The target was a bacterial CYTH domain-containing protein, or possibly one domain of it. Its site consisted mostly of strands bearing both charged and hydrophobic side chains, bordered by loops and a stretch of helix.

Target sequence: MIVACVKNLELKAELRDPNLARLICKQLKASRVGVIRQTDTYFNVMRGRLKRRESVVVERGVGSPEPIEYIFYERPDRIGARVSDYHIYTQEQVRERFGEQPLPVWLEVVKKRELYLYDSTRIHIDDVHDLGWYFEYEIILEERPNMENLNDLADRLRATFLPALGEPIASSYADLIAQANGLRADRAEEA

Starting minibinder, 65 residues: MARTLSVDALVEAIKEAAEDGIPADDILDELERQGVRISPELREEAMRRFREYVKKNHGSRFGLS

The two are predicted to dock like this:
Amino acid sequence: MIVACVKNLELKAELRDPNLARLICKQLKASRVGVIRQTDTYFNVMRGRLKRRESVVVERGVGSPEPIEYIFYERPDRIGARVSDYHIYTQEQVRERFGEQPLPVWLEVVKKRELYLYDSTRIHIDDVHDLGWYFEYEIILEERPNMENLNDLADRLRATFLPALGEPIASSYADLIAQANGLRADRAEEA
Amino acid sequence: MARTLSVDALVEAIKEAAEDGIPADDILDELERQGVRISPELREEAMRRFREYVKKNHGSRFGLS
């Protein structure tokens, strides 16, 4: 059974001005794919991150659910562009690898993603429930990438979108949600 | 004169519209206004193929992060 493996060079930042980011995408002639509601359920695992993604296109009303994806990844937490290593499983592949028992749920991230394609790059304008607006890009790495060229592209993309961006983000949406929940839970337990 | 398009032609129209920031449903609606006959089944298939094209060329349907 073949597991899809993908490596991305990716960046995340707060998005101060979503409309400006859309204008920039239009000026770049990035191909607009649509708006997708993504519900990511994260599971407790010993290493990395494992999430189940449920996606529905919401461009014109609510479309039919897309096939479920299980996404495993490892990524260093740092400011600036960094490489993530993804393994993508079907539901059947997860059952084979992890068994029939439900995995313990850690938390859930819900967002609306406006997706653009620019050459080998995905550009995300994300409205993340309970967190706000974020910007991401994912440059898909070929098998033997020229990292100097890709880092140059990453720097140019960051500079191009910078007028619309706020603070750079090192962590994942899951980490941001967990941090907010942890602070609230700690205070409530002490009261 | 009845006008029909292949699913491949519809998918190409969707791809071109995407480069101009135009939603797929809007370009398909415009084609119908121009007299192109698009059954619900044909529309669904064109939309499905566009989504698969996105996945095939980019490793996932709608991003990974």

Every structure, and every verdict on whether binding rose, fell or held, was computed rather than measured. Each step made substitutions in the template, the best design up to that point.

Step 1 applied D26T+V54K, in the binder's second and third helices. The starting design had no reliable placement on the target, so neither Asp26 nor Val54 had assignable contacts. In the computational screen, the pair was predicted to leave binding about unchanged. The variant could not be placed reliably either, and was set aside.

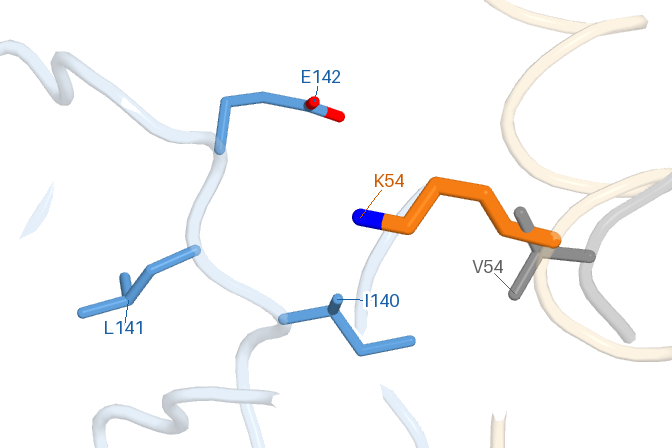
V54K near target Ile140, Leu141 and Glu142, with the old binder overlaid on the new pose, the old side chain gray, the new one orange and target residues blue. The close-ups each come from a single predicted structure, whose polar contacts are dashed; the text follows the consensus of the predictions, so the two can differ.

Step 2, E19K, reversed a charge in the first helix, where Glu19 likewise had no assignable partner. In the modelled complex, the variant bound more favorably and became the template. The binder now had a defined pose, with Lys19 grazing target Lys29, Ala30 and Ser31. Such light contact, beside another lysine, did not explain the gain.

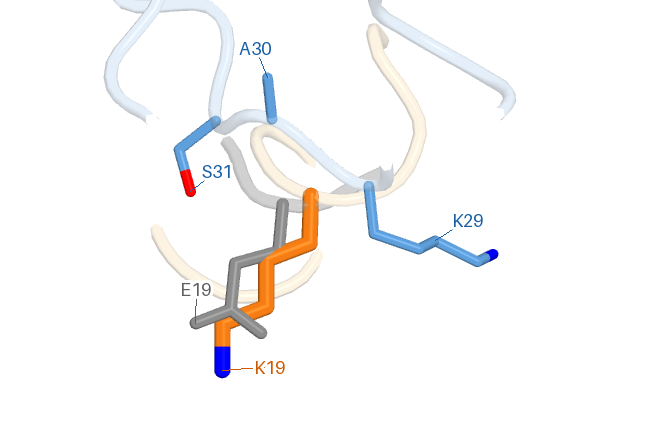
E19K beside target Lys29, Ala30 and Ser31.

Step 3 combined A18W+S60E+R61K+F62L. In the first helix, Ala18 rested on target Ser31 and shared a backbone hydrogen bond with target Arg32. In the binder's C-terminal tail, Ser60 had no steady partner, Arg61 formed a salt bridge with target Glu69, and Phe62 nestled among target Ile36, Val57, Glu66 and Leu115. Grafting the set onto the template greatly loosened its predicted grip. No dependable pose remained. The bulky tryptophan may have crowded a close backbone contact, or leucine may have underfilled the phenylalanine's pocket, but neither was tested alone.

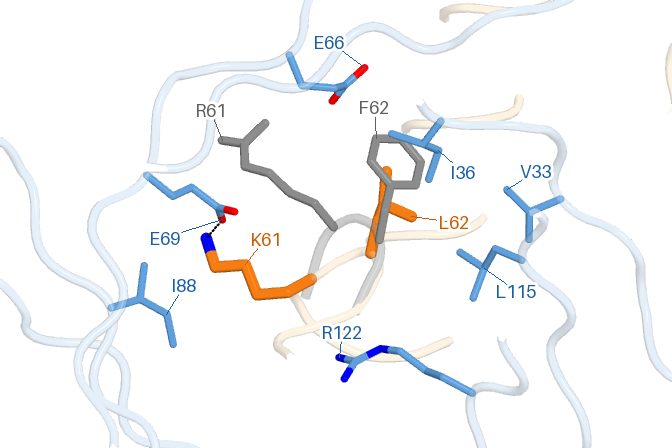
F62L and R61K among target Val33, Ile36, Glu66, Glu69 and Leu115.

Step 4, F50Y, added a hydroxyl to a third-helix ring that lay against target Val33. Predicted binding was roughly preserved, and the template kept Phe50. Tyr50 only brushed target Arg32 and Val33, suggesting that the hydroxyl found no useful partner in this pose.

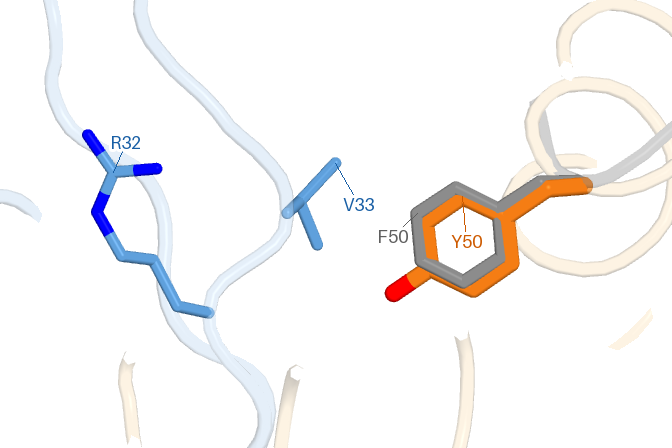
F50Y beside target Arg32 and Val33.

Step 5 introduced S6P+K19P+P23S+S65I. Binder Ser6 had no steady contact, Lys19 grazed target Lys29 to Ser31, and Pro23 skimmed target Arg32 and Glu59. The terminal Ser65 hydrogen-bonded to target Lys12 and Glu136, and through its backbone to target Arg53, Arg113 and Glu138. With these substitutions, the binder was expected to bind less tightly. Its placement became uncertain. Proline could have disturbed the first helix, and isoleucine lacks a hydroxyl for the charged pocket, though the individual effects could not be separated.

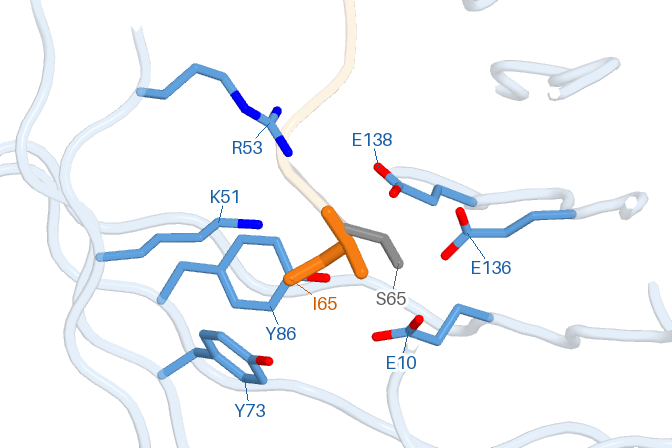
S65I among target Glu10, Lys51, Arg53, Glu136 and Glu138.

Step 6, D25E, lengthened a second-helix aspartate that formed a salt bridge with target Arg60. The screen predicted essentially unchanged binding, so Asp25 stayed. Glu25 still lay against that arginine but lost the bridge, while binder Arg43 no longer sat close to it. The lost attraction and the relieved repulsion may have cancelled.

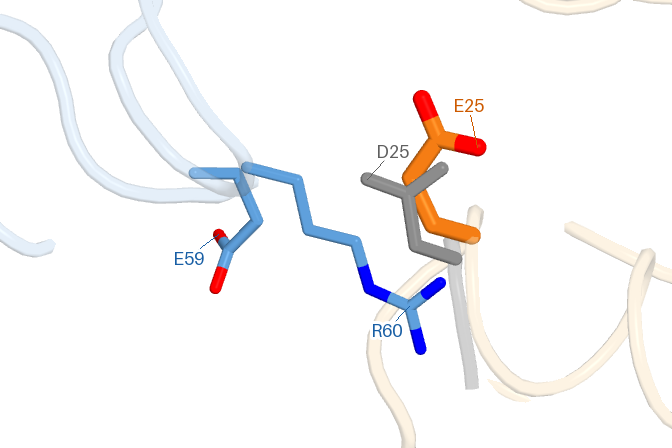
D25E beside target Glu59 and Arg60.

Step 7 paired R15's precursor and a third-helix arginine in K15R+R51N. Lys15, in the first helix, had no steady contact, whereas Arg51 formed a salt bridge with target Glu66. In the modelled complex, this variant bound more favorably, and both substitutions entered the template. Arg15 lightly touched target Ser31, and Asn51 hydrogen-bonded to the backbone of target Val62. Binder Asp25 gained a hydrogen bond to the backbone of target Gly61, while binder His58 and the Val54 backbone gained bonds to target Arg122. These perhaps outweighed the losses, which included the bridges from binder Arg51 and Lys55 to target Glu66.

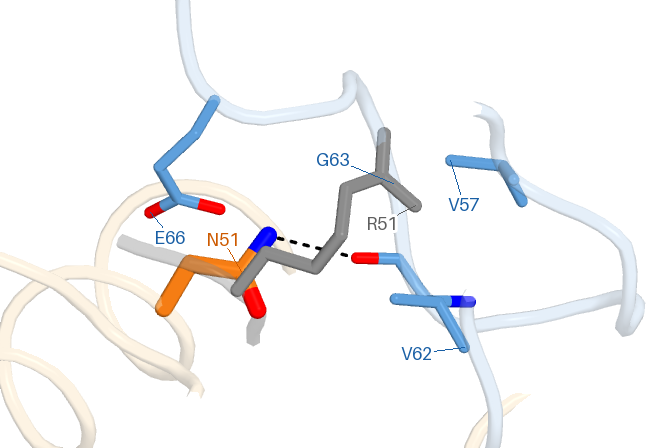
R51N near target Val57, Val62, Gly63 and Glu66.

Step 8 repeated F50Y, now on a template whose Phe50 had no steady target contact. Grafting it in loosened the predicted grip sharply. Tyr50 found no steady partner either, but the pose shifted. Binder Phe62 gained contacts, while Asp25, His58 and Arg61 lost hydrogen bonds to the target. The effect appeared indirect, since no contact of the tyrosine accounted for it.

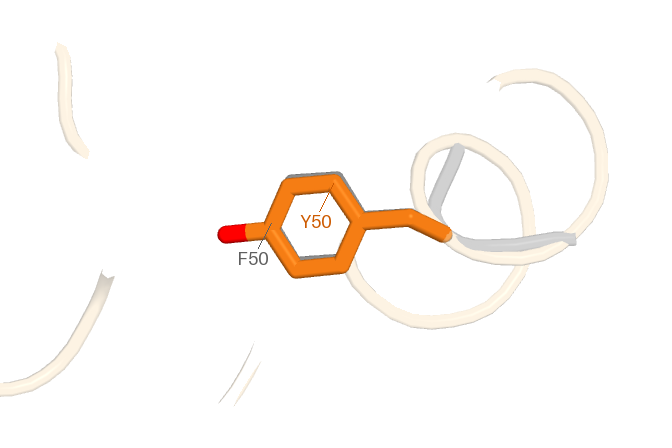
F50Y, with the old binder overlaid on the new pose and no target residue near enough to draw.

Step 9, G21A, added a methyl group in the loop after the first helix, where Gly21 skimmed target Arg32. Predicted binding was severely impaired, and no reliable pose remained. Glycine allows backbone angles and close approaches that alanine resists, and this particular template may have depended on them.

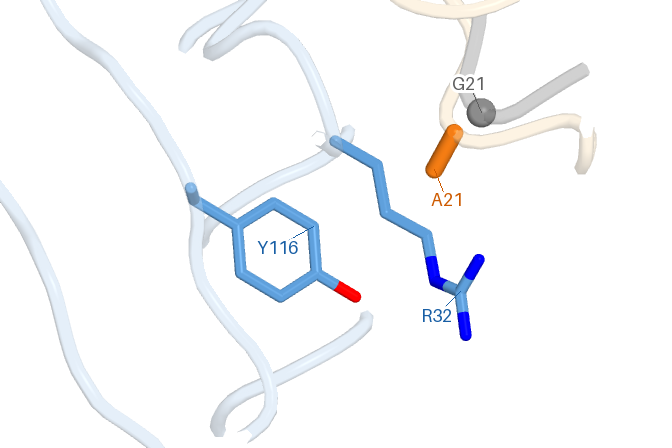
G21A near target Arg32 and Tyr116.

Step 10, K19N, replaced the lysine that grazed target Lys29, Ala30 and Ser31. With asparagine there, the binder was expected to bind far less tightly. It could no longer be placed with confidence. The faint original contacts offered little explanation, although asparagine's low helix propensity might have unsettled the end of the first helix.

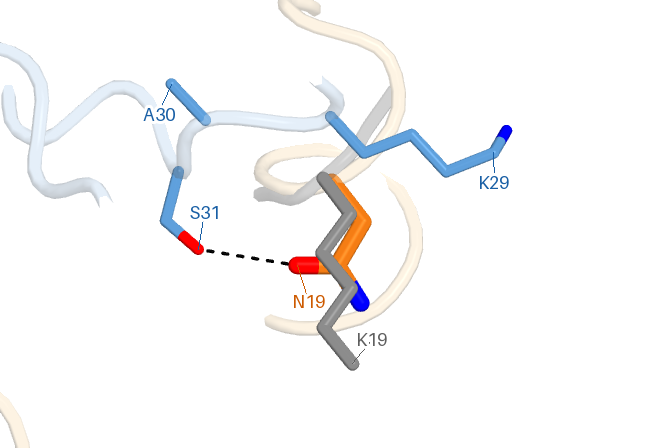
K19N beside target Lys29, Ala30 and Ser31.

Step 11, K55T, changed a third-helix lysine in marginal contact with target Arg122. In the screen, it was predicted to weaken binding. Thr55 kept that marginal contact, but binder Arg61 no longer lay against target Glu66. Threonine, being beta-branched, may have strained the helix leading into the tail.

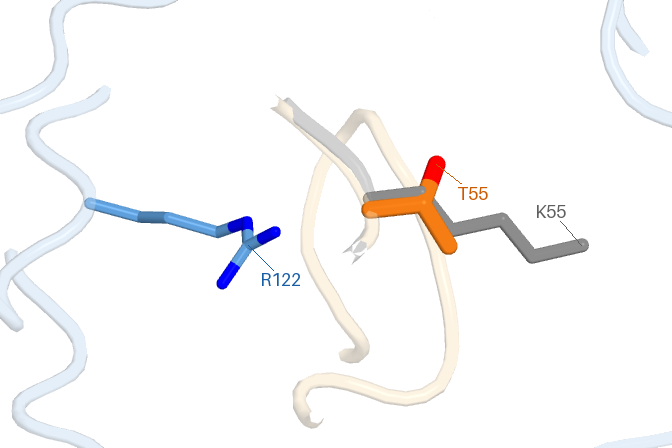
K55T beside target Arg122.

Step 12, H58W, enlarged a tail residue that hydrogen-bonded to target Arg122 and rested against it and target Ile140. In the modelled complex, the variant bound far less favorably than the template. Trp58 spread across target Leu117, Asp119, Ser120, Thr121 and Ile140, with a backbone hydrogen bond to target Arg122. However, binder Asp25 lost its links to target Arg60 and Gly61, and Val54 lost its bond to target Arg122. The larger ring seemed to win local contact by displacing other parts of the binder.

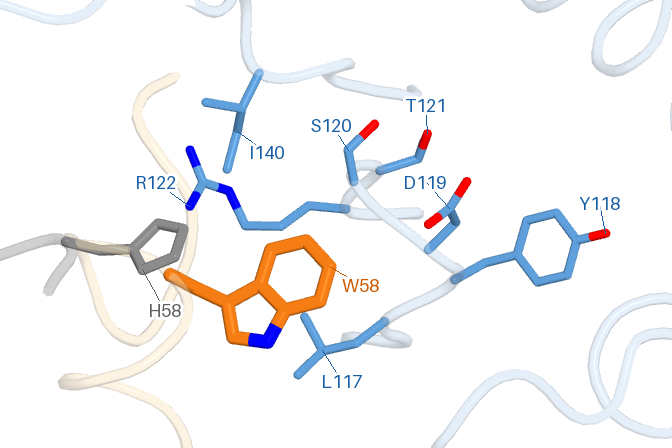
H58W against target Leu117 through Arg122 and Ile140, with the old binder overlaid on the new pose.

Step 13 applied G21A+R49K+F50Y+K55N to the template from step 7. Gly21 skimmed target Arg32, Lys55 just reached target Arg122, and Arg49 and Phe50, in the third helix, had no steady contacts. Grafting the set in greatly improved the predicted grip, and the variant became the template.

The binder had shifted its pose. Ala21 now sat against target Asn149, Leu150 and Leu153, a largely hydrophobic helical patch suited to a methyl group. Tyr50 lay on target Asp119 and Ser120, Asn55 met target Leu117, and Lys49 had no steady partner. Binder Arg15 gained a salt bridge with target Glu142, which binder Lys19 also touched, despite coming near the like-charged target Arg144. Binder Ala18 left target Ser31 and Arg32. Because G21A and F50Y had each been very damaging alone on the same template, the gain probably arose from the combination settling into a different pose, and no single substitution could be credited.

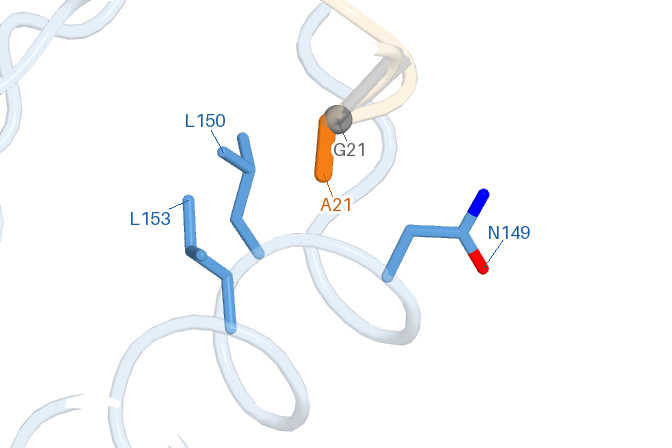
G21A against target Asn149, Leu150 and Leu153, with the old binder overlaid on the new pose.

Step 14 combined K19Y+Y53N+H58V+S65Q. Lys19 touched target Glu142 and shared a backbone hydrogen bond with target Asn146, and third-helix Tyr53 hydrogen-bonded to the same glutamate. His58 rested on target Ala4 and Val6, and the Ser65 side chain bonded to target Glu136. Predicted binding under this set was heavily impaired. Tyr19 still touched target Glu142, but Asn53 had no steady contact, and binder Arg15 lost its salt bridge. Val58 met target Val6 and Ile140, while Gln65 kept the terminal backbone bonds and lay against target Glu10 and Glu136. Erosion of the network around target Glu142 was a plausible cause, though not an isolated one.

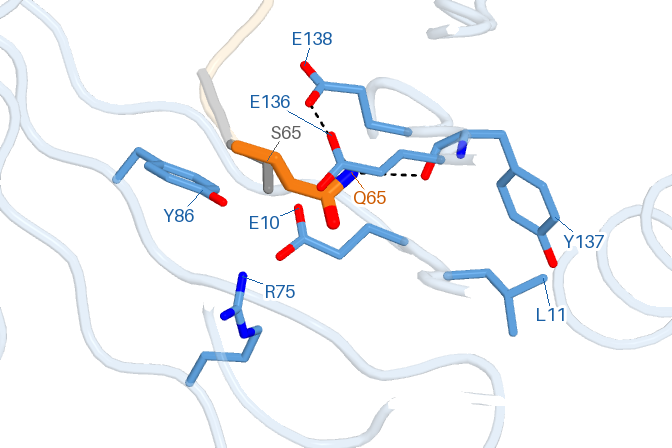
S65Q among target Glu10, Glu136, Tyr137 and Glu138.

Step 15, D20A, removed a carboxylate at the end of the first helix. Asp20 hydrogen-bonded to target Asn146 through its side chain and to target Asn149 through its backbone. With alanine there, the binder was expected to bind much less tightly. No dependable pose survived, suggesting that the aspartate helped fasten this end of the binder.

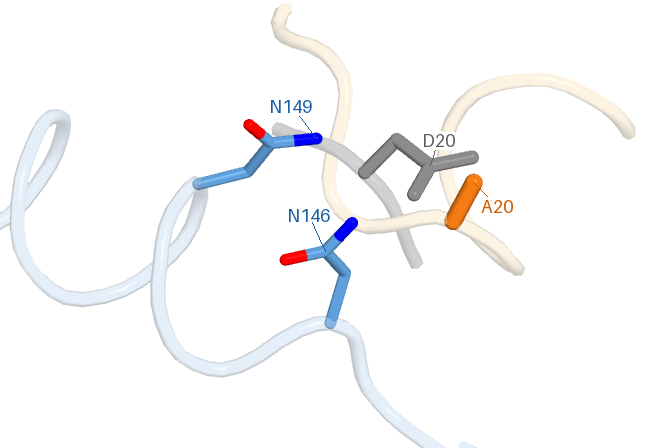
D20A beside target Asn146 and Asn149.

Step 16 introduced V54T+G59R. Val54 lay against target Ser120 and Ile140, with a backbone bond to target Arg122, while Gly59 in the tail brushed target Glu69. The screen predicted much weaker binding. Thr54 only skimmed target Asp119, Ser120 and Ile140, and Arg59 met target Ala4. New polar contacts appeared, including a salt bridge from binder Asp26 to target Arg156, but binder Arg15 and Lys19 lost their bridge and packing, respectively, with target Glu142. Either a hydroxyl beside the target's isoleucine or a stiffer tail could have unseated the binder.

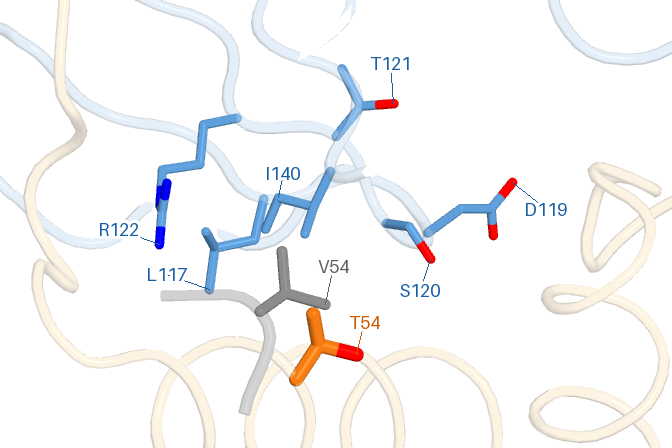
V54T near target Leu117, Asp119, Ser120, Arg122 and Ile140.

The best design overall came from step 13 and carried K15R+E19K+G21A+R49K+F50Y+R51N+K55N. It was predicted to bind far better than the start, through a confidently modelled interface.

Final sequence: MARTLSVDALVEAIREAAKDAIPADDILDELERQGVRISPELREEAMRKYNEYVNKNHGSRFGLS

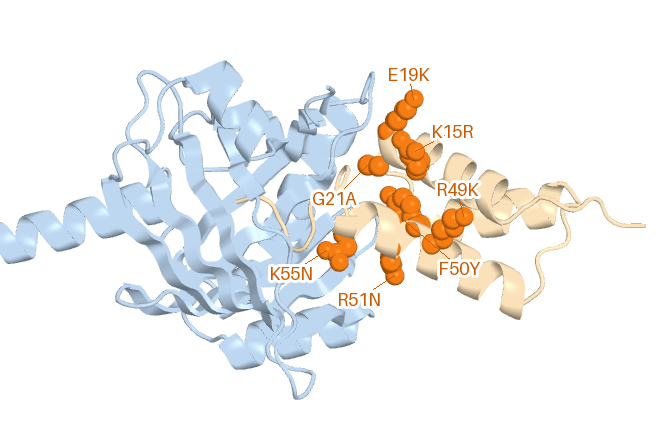
The whole final complex, with the target pale blue, the binder pale orange and side chains that differ from the start as orange spheres.

Taken together, the predictions favored a binder whose tail reached across the target's strands while its helices held the neighboring loops and helix. In the tail, aromatic Phe62 sat among target Val33, Ile36, Val57 and Leu115, and aliphatic Leu64 met target Val6, Tyr86 and Ile88. Ser60 hydrogen-bonded to target Glu69, and cationic Arg61 paired with target Glu66. A small, polar Ser65 bonded to target Arg53, Arg113, Glu136 and Glu138. These preferences rested on modelled contacts and combined substitutions, since none of those positions was changed alone.

Elsewhere, the predictions favored a hydrogen-bond acceptor at binder position 20 facing target Asn146, the only contact probed by a single substitution in the final pose. They also favored Arg15, Lys19 and Tyr53 around target Glu142, a small Ala21 against the target helix, nonpolar Val54 on target Ile140, Tyr50 over target Asp119 and Ser120, and Asn51 and Asn55 beside target Leu117. They disfavored removing the Asp20 carboxylate, as well as combinations that thinned the contacts to target Glu142 or put proline in the first helix. In the earlier pose, they also disfavored binder Asn19, Thr55 and a bulky Trp58. Such verdicts depended on context: Ala21 and Tyr50 were each rejected alone, yet both belonged to the design predicted to bind best.